# Designing a minibinder for thiol-disulfide oxidoreductase D

Hydrophobic side chains, acidic groups and exposed loop backbone lie close together at this site on thiol-disulfide oxidoreductase D from Bacteroidota. Covering such a surface displaces water, which is favorable over nonpolar atoms but costly for polar groups left without a partner.

Target sequence: MSLKPNVSQADHSQGNLEAELVIVEYGDYQCPYCGAAYPILKELMKEYGSQIKFVFRNFPLSEMHQYARPAAIAAEAANFQGKFWEMHDAIYENQRDLNENLLMKLAEQLKLNIPQFEKDLESTELANKVDSDFESGIMSGVNGTPSFFVNGKKYDGGAEDLVELLRENTES

Starting minibinder, 78 residues: IKYTPEEQIEPTKYIIMDHLVLLQQRYDNNWIDKRRSHFLLDALAGYIERYKAIGGDIGIYKQFKKERLEIKNKIDAL

Structure prediction before any mutation:
């Protein structure tokens, strides 16, 4: 399955934004498998990040995970204040305690403007962004979280397999 | 970390449920893009057939098919 839509400037990217290797993750902030993948991906970006454009797209399973969609919206609200990746990381690092009170505590710890953050949590624009990411996952063939795409093609592996992919490409 | 087919049953069920909820919400809130909804309805049919193929409950499969047809008919009638 091919990624739909292609990566654009509307996406949240980290690493080397000019890299030829582009990895997209569809993730759910309340998914235990995404939580397990997070530290592996963090180490992968620490070691190989200069060679990777890493993109995260929201895929909250809202009927299964009560706080997945609220967490996705909170990360988007933090993005309005330039702190997407900081909130993204903080949510996964505290995944076991995820609820709406945690999201407010993390916003305070990141020194966000709290009145603005609270207003943005109610934004139809951000809810639509999260829902659009979910729909793009549906159209791209996401069948669970985490799902990875490598250069626009669905990757049949997890975070550990991505580490091996990078190791093979750099140690030949 | 990779799901077996049996382990995919529950994630696939919830993907279908979330998809149905979102399609209904778009319909209720004044449908904007009919072409995009047809693409999403086609993808939903694929997930529903996958649910059966990987061993999903037959009663739930039949209910999903019914619900998809109901929302498809509403969208087509616009």
């Amino acid at each position: 399955m091919s990624l739909k839509p292609n990566v654009s400037q509307a996406d949240h990217s980290q690493g080397n934004l000019e890299a030829e290797l582009v990895i997209v993750e569809y993730g759910d902030y309340q998914c235990p498998y995404c939580g397990a993948a997070y530290p592996i991906l963090k180490e992968l970006m620490k070691e190989y990040g200069s060679q990777i454009k890493f993109v995260f797209r929201n895929f909250p399973l809202s009927e299964m995970h009560q706080y997945a969609r609220p967490a996705a919206i909170a990360a988007e609200a933090a993005n309005f204040q330039g702190k997407f990746w900081e909130m993204h990381d903080a949510i996964y690092e505290n995944q076991r305690d995820l609820n709406e009170n945690l999201l407010m505590k993390l916003a305070e710890q990141l020194k966000l403007n709290i009145p603005q953050f609270e207003k943005d949590l109610e934004s139809t624009e951000l809810a639509n962004k999260v829902d659009s990411d979910f729909e793009s996952g549906i159209m791209s063939g996401v069948n669970g979280t985490p799902s990875f795409f490598v250069n626009g093609k669905k990757y049949d592996g997890g975070a550990e397999d991505l580490v091996e992919l990078l190791r093979e490409n750099t140690e030949s | 970390i990779k799901y077996t087919p049996e382990e995919q049953i529950e994630p696939t069920k919830y993907i279908i449920m979330d998809h149905l909820v979102l399609l209904q919400q778009r319909y209720d809130n004044n449908w904007i893009d009919k072409r995009r909804s047809h693409f999403l309805l086609d993808a939903l049919a694929g997930y529903i057939e996958r649910y059966k193929a990987i061993g999903g409950d037959i009663g739930i499969y039949k209910q999903f098919k019914k619900e998809r047809l109901e929302i498809k008919n509403k969208i087509d009638a616009l």

All structures and binding outcomes here are computed, and none has been measured. Each variant is compared with the baseline, the best design up to that point. Substitutions always refer to the binder.

## L22N

Problem: What happens when asparagine replaces leucine in the binder's first helix?

Solution: L22N is predicted to weaken binding and is set aside. Binder Leu22 rests against target Asp131 and Glu135. The variant cannot be placed reliably, so its contacts are unknown, though a polar amide may substitute poorly for leucine's nonpolar packing.

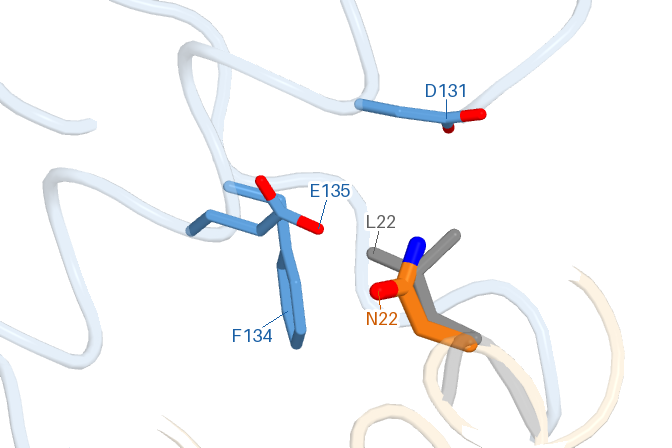
L22N laid onto the earlier pose, with the old side chain gray, the new one orange, and target Asp131, Phe134 and Glu135 blue. The close-ups each come from a single predicted structure, whose polar contacts are dashed; some don't hold up in repeat predictions, and the text doesn't count them.

## R36I

Problem: How does exchanging arginine for isoleucine in the second helix affect binding?

Solution: Predicted binding is about the same, and the baseline stays. Binder Arg36 forms a salt bridge with target Glu135, which isoleucine cannot make. The variant's pose is uncertain, however, so this is weak evidence that the bridge is dispensable.

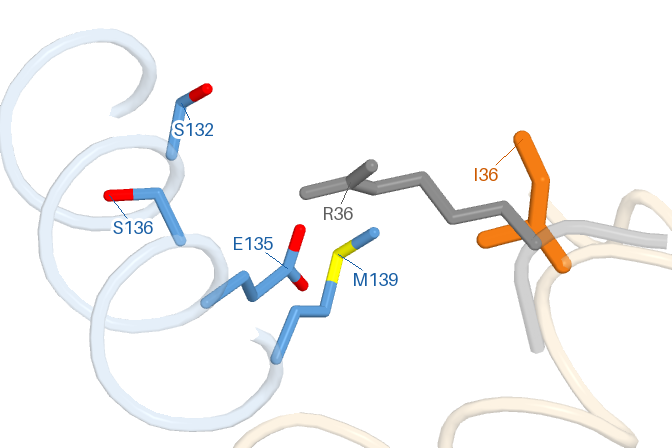
R36I beside target Ser132, Glu135, Ser136 and Met139.

## D18T

Problem: What follows when threonine replaces aspartate in the first helix?

Solution: The substitution is predicted to weaken binding and is dropped. Binder Asp18 lies against target Leu61, Ser62, Glu63 and Phe134, hydrogen bonding to the backbone of Ser62 and Glu63 despite the latter's like charge. Losing those bonds could matter, but the variant has no dependable pose to confirm it.

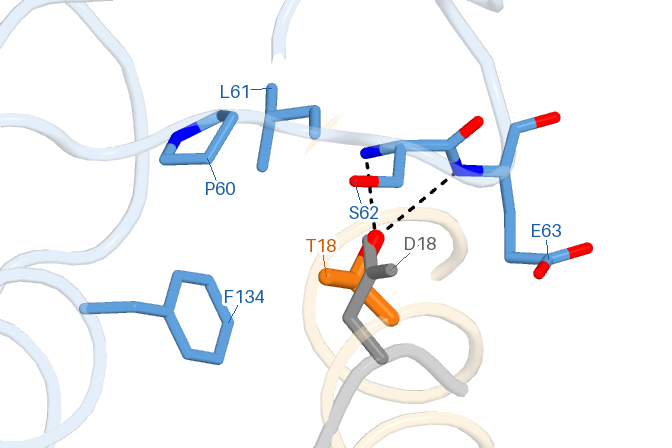
D18T with target Leu61, Ser62, Glu63 and Phe134.

## H19I

Problem: How does isoleucine compare with histidine at the neighboring position?

Solution: H19I is predicted to strengthen binding greatly and enters the baseline. Binder His19 only grazes target Phe134 and Ile138, whereas isoleucine packs against both. A branched hydrocarbon probably suits this hydrophobic patch better than a polar ring. Elsewhere, binder Arg50 gains contact with target Asn143, while binder Leu40 leaves target Met139 and binder Tyr47 loses its hydrogen bond to target Ile138.

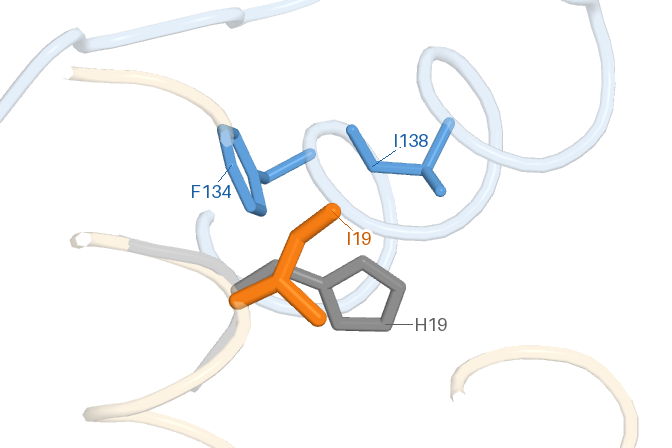
H19I facing target Phe134 and Ile138.

## D18T alongside Ile19

Problem: What does threonine at position 18 do now that the binder carries Ile19?

Solution: This time predicted binding hardly changes, and Asp18 stays. Threonine keeps contact with target Phe134 but gives up aspartate's packing and hydrogen bonds at the target loop. Binder Tyr3 gains a hydrogen bond to the backbone of target Thr145. The packing supplied by Ile19 may make the loop bonds less necessary.

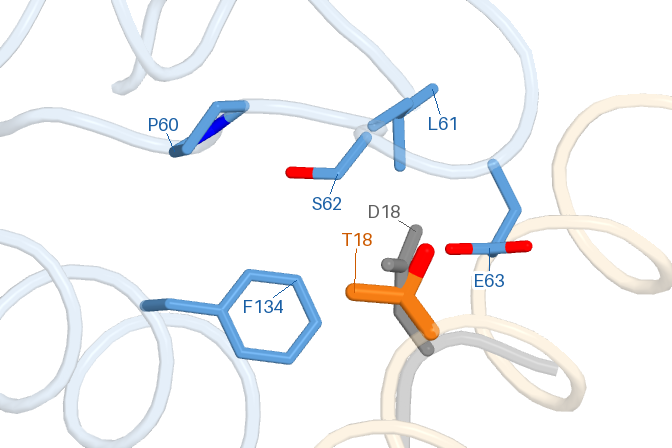
D18T near target Pro60 through Glu63 and Phe134.

## E10N

Problem: Does replacing glutamate with neutral asparagine early in the first helix matter?

Solution: E10N leaves predicted binding much as it was and is not kept. Binder Glu10 only brushes target Met64, and asparagine has no lasting contact, so little seems to be at stake. Binder Tyr3 again gains its bond to target Thr145.

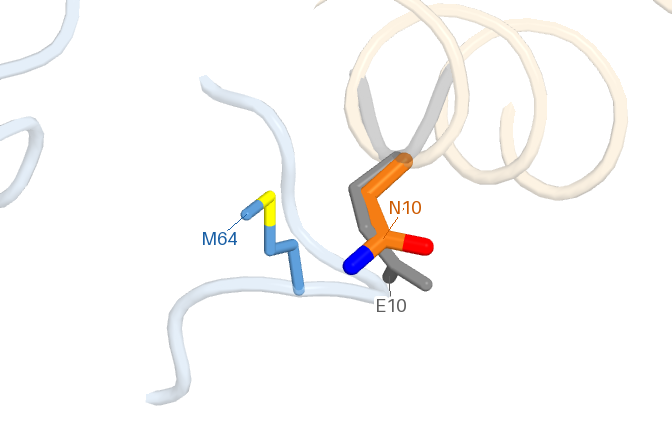
E10N with target Met64.

## Q25R

Problem: What is the effect of arginine in place of glutamine late in the first helix?

Solution: Binding is predicted to strengthen greatly, so Q25R is carried forward. Binder Gln25 has no steady partner, but arginine forms a salt bridge with target Asp131. That pairing apparently outweighs the nearby positive charge of target Arg69. Binder Trp31 also settles against target Thr124, which may contribute.

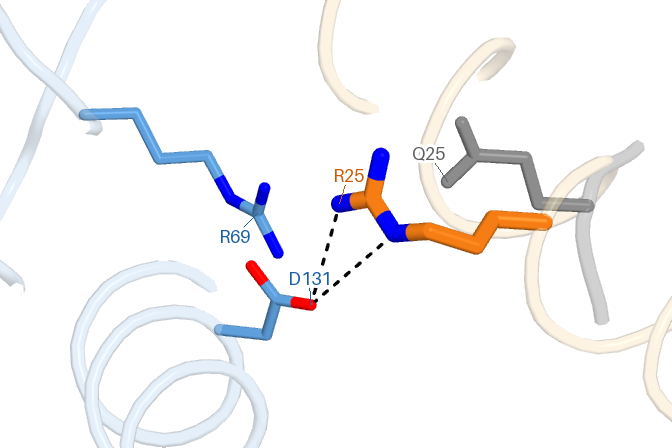
Q25R with target Arg69 and Asp131.

## I1S

Problem: How does the binder respond when its amino-terminal isoleucine becomes serine?

Solution: Little change in binding is predicted, and Ile1 remains. In the baseline, this loop residue skims target Gly157 and Gly158, while serine holds no consistent contact. Such a light touch probably contributes little.

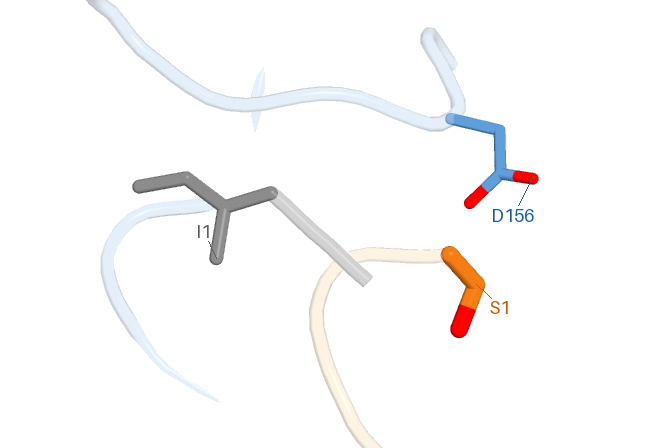
I1S near target Asp156, with the old binder laid onto the new pose.

## F39K

Problem: What comes of trading phenylalanine for lysine in the second helix?

Solution: F39K is predicted to strengthen binding and joins the baseline. Binder Phe39 packs against target Met139, which lysine scarcely reaches, so the contacts do not explain the gain. One possibility is that a flexible, charged side chain is more comfortable where the interface meets water.

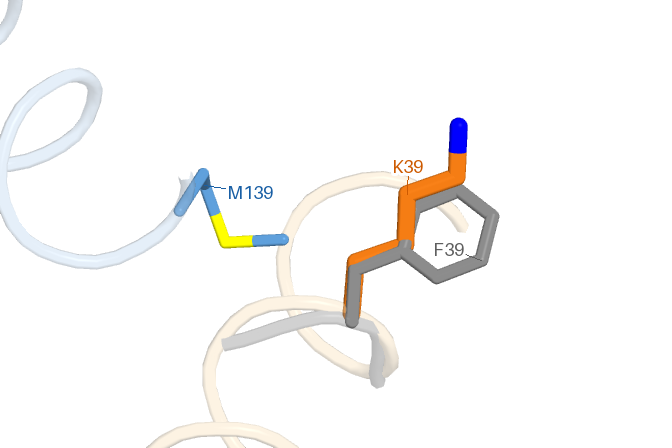
F39K beside target Met139.

## P11V

Problem: How does valine fare in place of proline within the first helix?

Solution: Valine is predicted to strengthen binding and is retained. Binder Pro11 makes only glancing contact with target Asn143, whereas Val11 rests on target Met64. Binder Tyr3 now meets target Gly144, and binder Glu7 packs against and hydrogen bonds to target Tyr33. Valine also restores the backbone NH that proline lacks, so a more regular helix may share the credit.

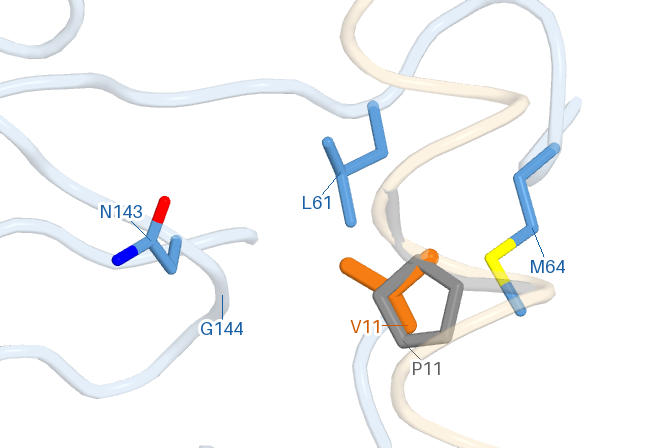
P11V among target Leu61, Met64, Asn143 and Gly144.

## D18L

Problem: What happens when binder Asp18 becomes hydrophobic leucine?

Solution: D18L is predicted to weaken binding, so aspartate stays. Leucine still touches target Leu61, Glu63 and Phe134 but cannot make aspartate's hydrogen bonds to the loop backbone. Binder Met17 and Val21 also lose contact with target Glu63. Since threonine can forgo those bonds alongside Ile19, leucine's nonpolar bulk is probably part of the trouble.

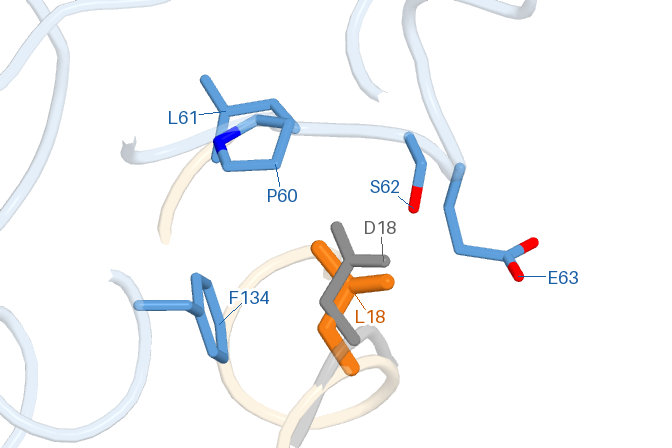
D18L with target Leu61, Ser62, Glu63 and Phe134.

## D18S

Problem: How does small, polar serine behave at the same position?

Solution: Predicted binding holds level, and the baseline is unchanged. Serine preserves the hydrogen bonds to the backbone of target Ser62 and Glu63 and the contact with target Phe134. It packs less against the loop, although binder Ile15 now reaches target Leu61. A negative charge therefore seems unnecessary here.

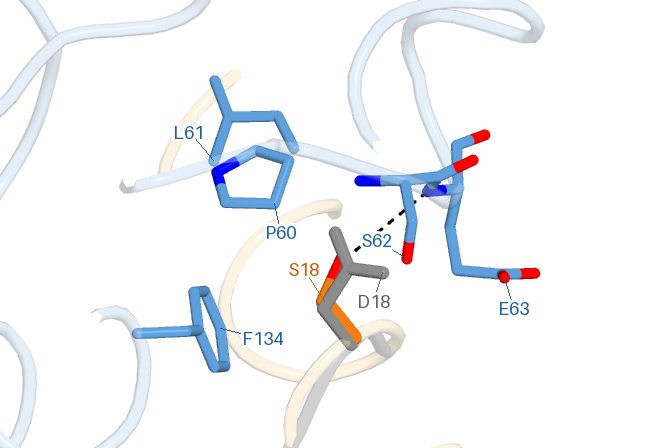
D18S beside target Leu61, Ser62, Glu63 and Phe134.

## E7R

Problem: What does reversing a charge near the start of the first helix do?

Solution: E7R makes no clear difference to predicted binding and is not adopted. Arginine keeps glutamate's packing against target Tyr33 but loses the hydrogen bond, while binder Glu10 gains contact with target Met64. The bond may be worth little, or the new contact may offset its loss.

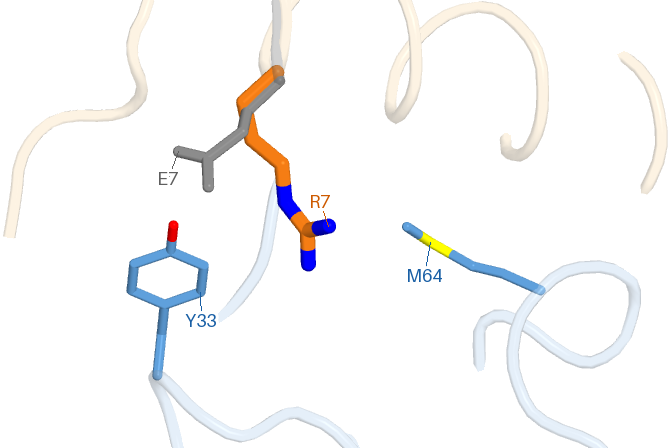
E7R with target Tyr33 and Met64.

## Y47F

Problem: What is the effect of removing a tyrosine hydroxyl from the second helix?

Solution: Binding is expected to stay similar, and Tyr47 remains. In this baseline, it packs against target Ile138 and Val142 and hydrogen bonds to their backbone. Phenylalanine lacks those bonds and lies against target Ile138 and Asn143, while binder Arg50 loses contact with the latter. The ring may matter more than the hydroxyl.

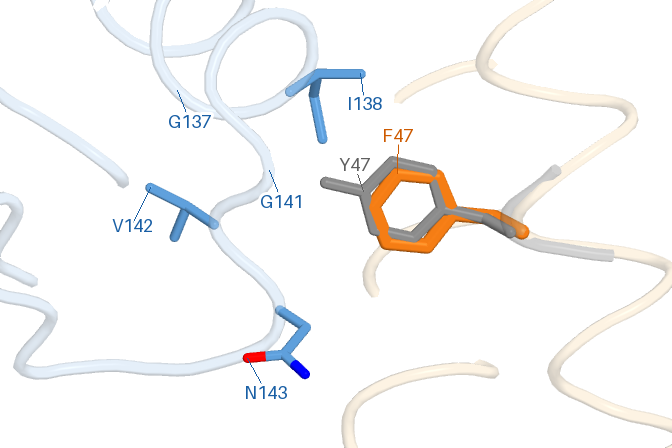
Y47F near target Ile138, Val142 and Asn143.

## R50Y

Problem: How does tyrosine compare with arginine one turn farther along?

Solution: The two are predicted to bind about equally, so Arg50 is kept. Arginine leans on target Asn143, which tyrosine only grazes. This suggests that the contact carries little of the interface.

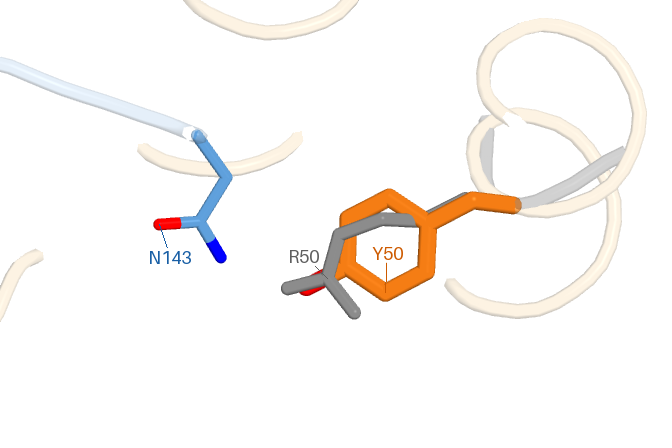
R50Y beside target Asn143.

## Y14W

Problem: What does a larger aromatic side chain do in the first helix?

Solution: Y14W is essentially neutral for predicted binding and is not carried forward. Both rings lie against target Glu63 and Met64, but with tryptophan, binder Val11 loses its contact with that methionine. The extra size appears to offer no net benefit.

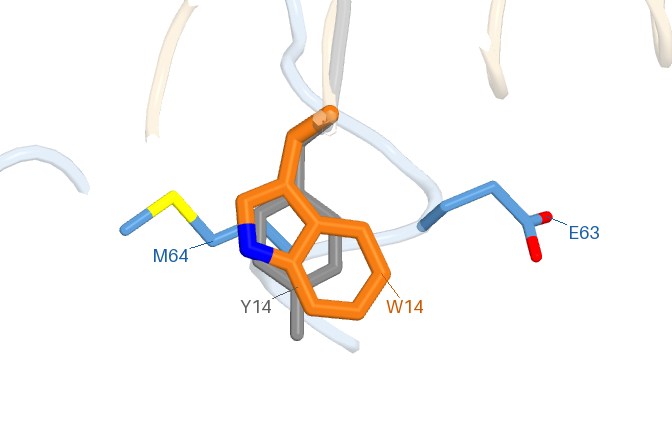
Y14W with target Glu63 and Met64.

## R25P

Problem: What follows when proline replaces binder Arg25 in the first helix?

Solution: Proline is predicted to weaken binding, and the baseline stands. The salt bridge to target Asp131 disappears, and proline finds no steady partner. Binder Arg26 also loses its bridge to target Glu135, and binder Trp31 leaves target Thr124, suggesting that proline distorts the helix. New packing by binder Ile15 on target Leu61 and binder Lys39 on target Met139 does not compensate.

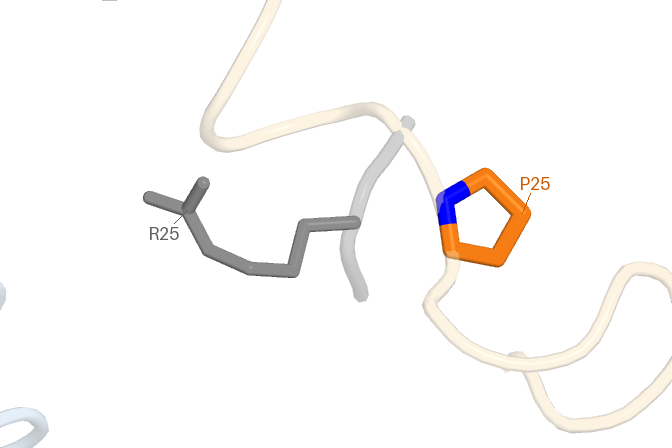
R25P with the old binder laid onto the new pose and no target residue close enough to draw.

## The design with P11V, H19I, Q25R and F39K

The best design carries these substitutions together. Its interface is modelled with confidence, and it is predicted to bind far more strongly than the start.

Final sequence: IKYTPEEQIEVTKYIIMDILVLLQRRYDNNWIDKRRSHKLLDALAGYIERYKAIGGDIGIYKQFKKERLEIKNKIDAL

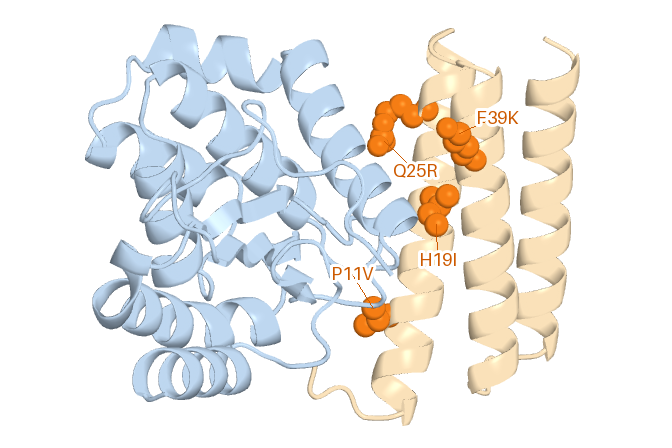
The whole complex, with the target pale blue, the binder pale orange and the side chains that differ from the start as orange spheres.

## What this target wants from a binder

The predictions favor a first helix that combines hydrophobic packing with well-placed positive charge. The largest gains come from binder Ile19 against target Phe134 and Ile138, and from binder Arg25 paired with target Asp131. They also favor valine at binder position 11 against target Met64, leucine over asparagine at 22, and a compact polar residue at 18, where aspartate or serine can bond to the target's loop backbone.

On the second helix, lysine is preferred to phenylalanine at 39, while either tyrosine or phenylalanine at 47 covers target Ile138. Binder positions 1, 7, 10, 14 and 50 tolerate the substitutions tried. The predictions argue against proline at 11 or 25, leucine at 18, and threonine at 18 while position 19 is still histidine.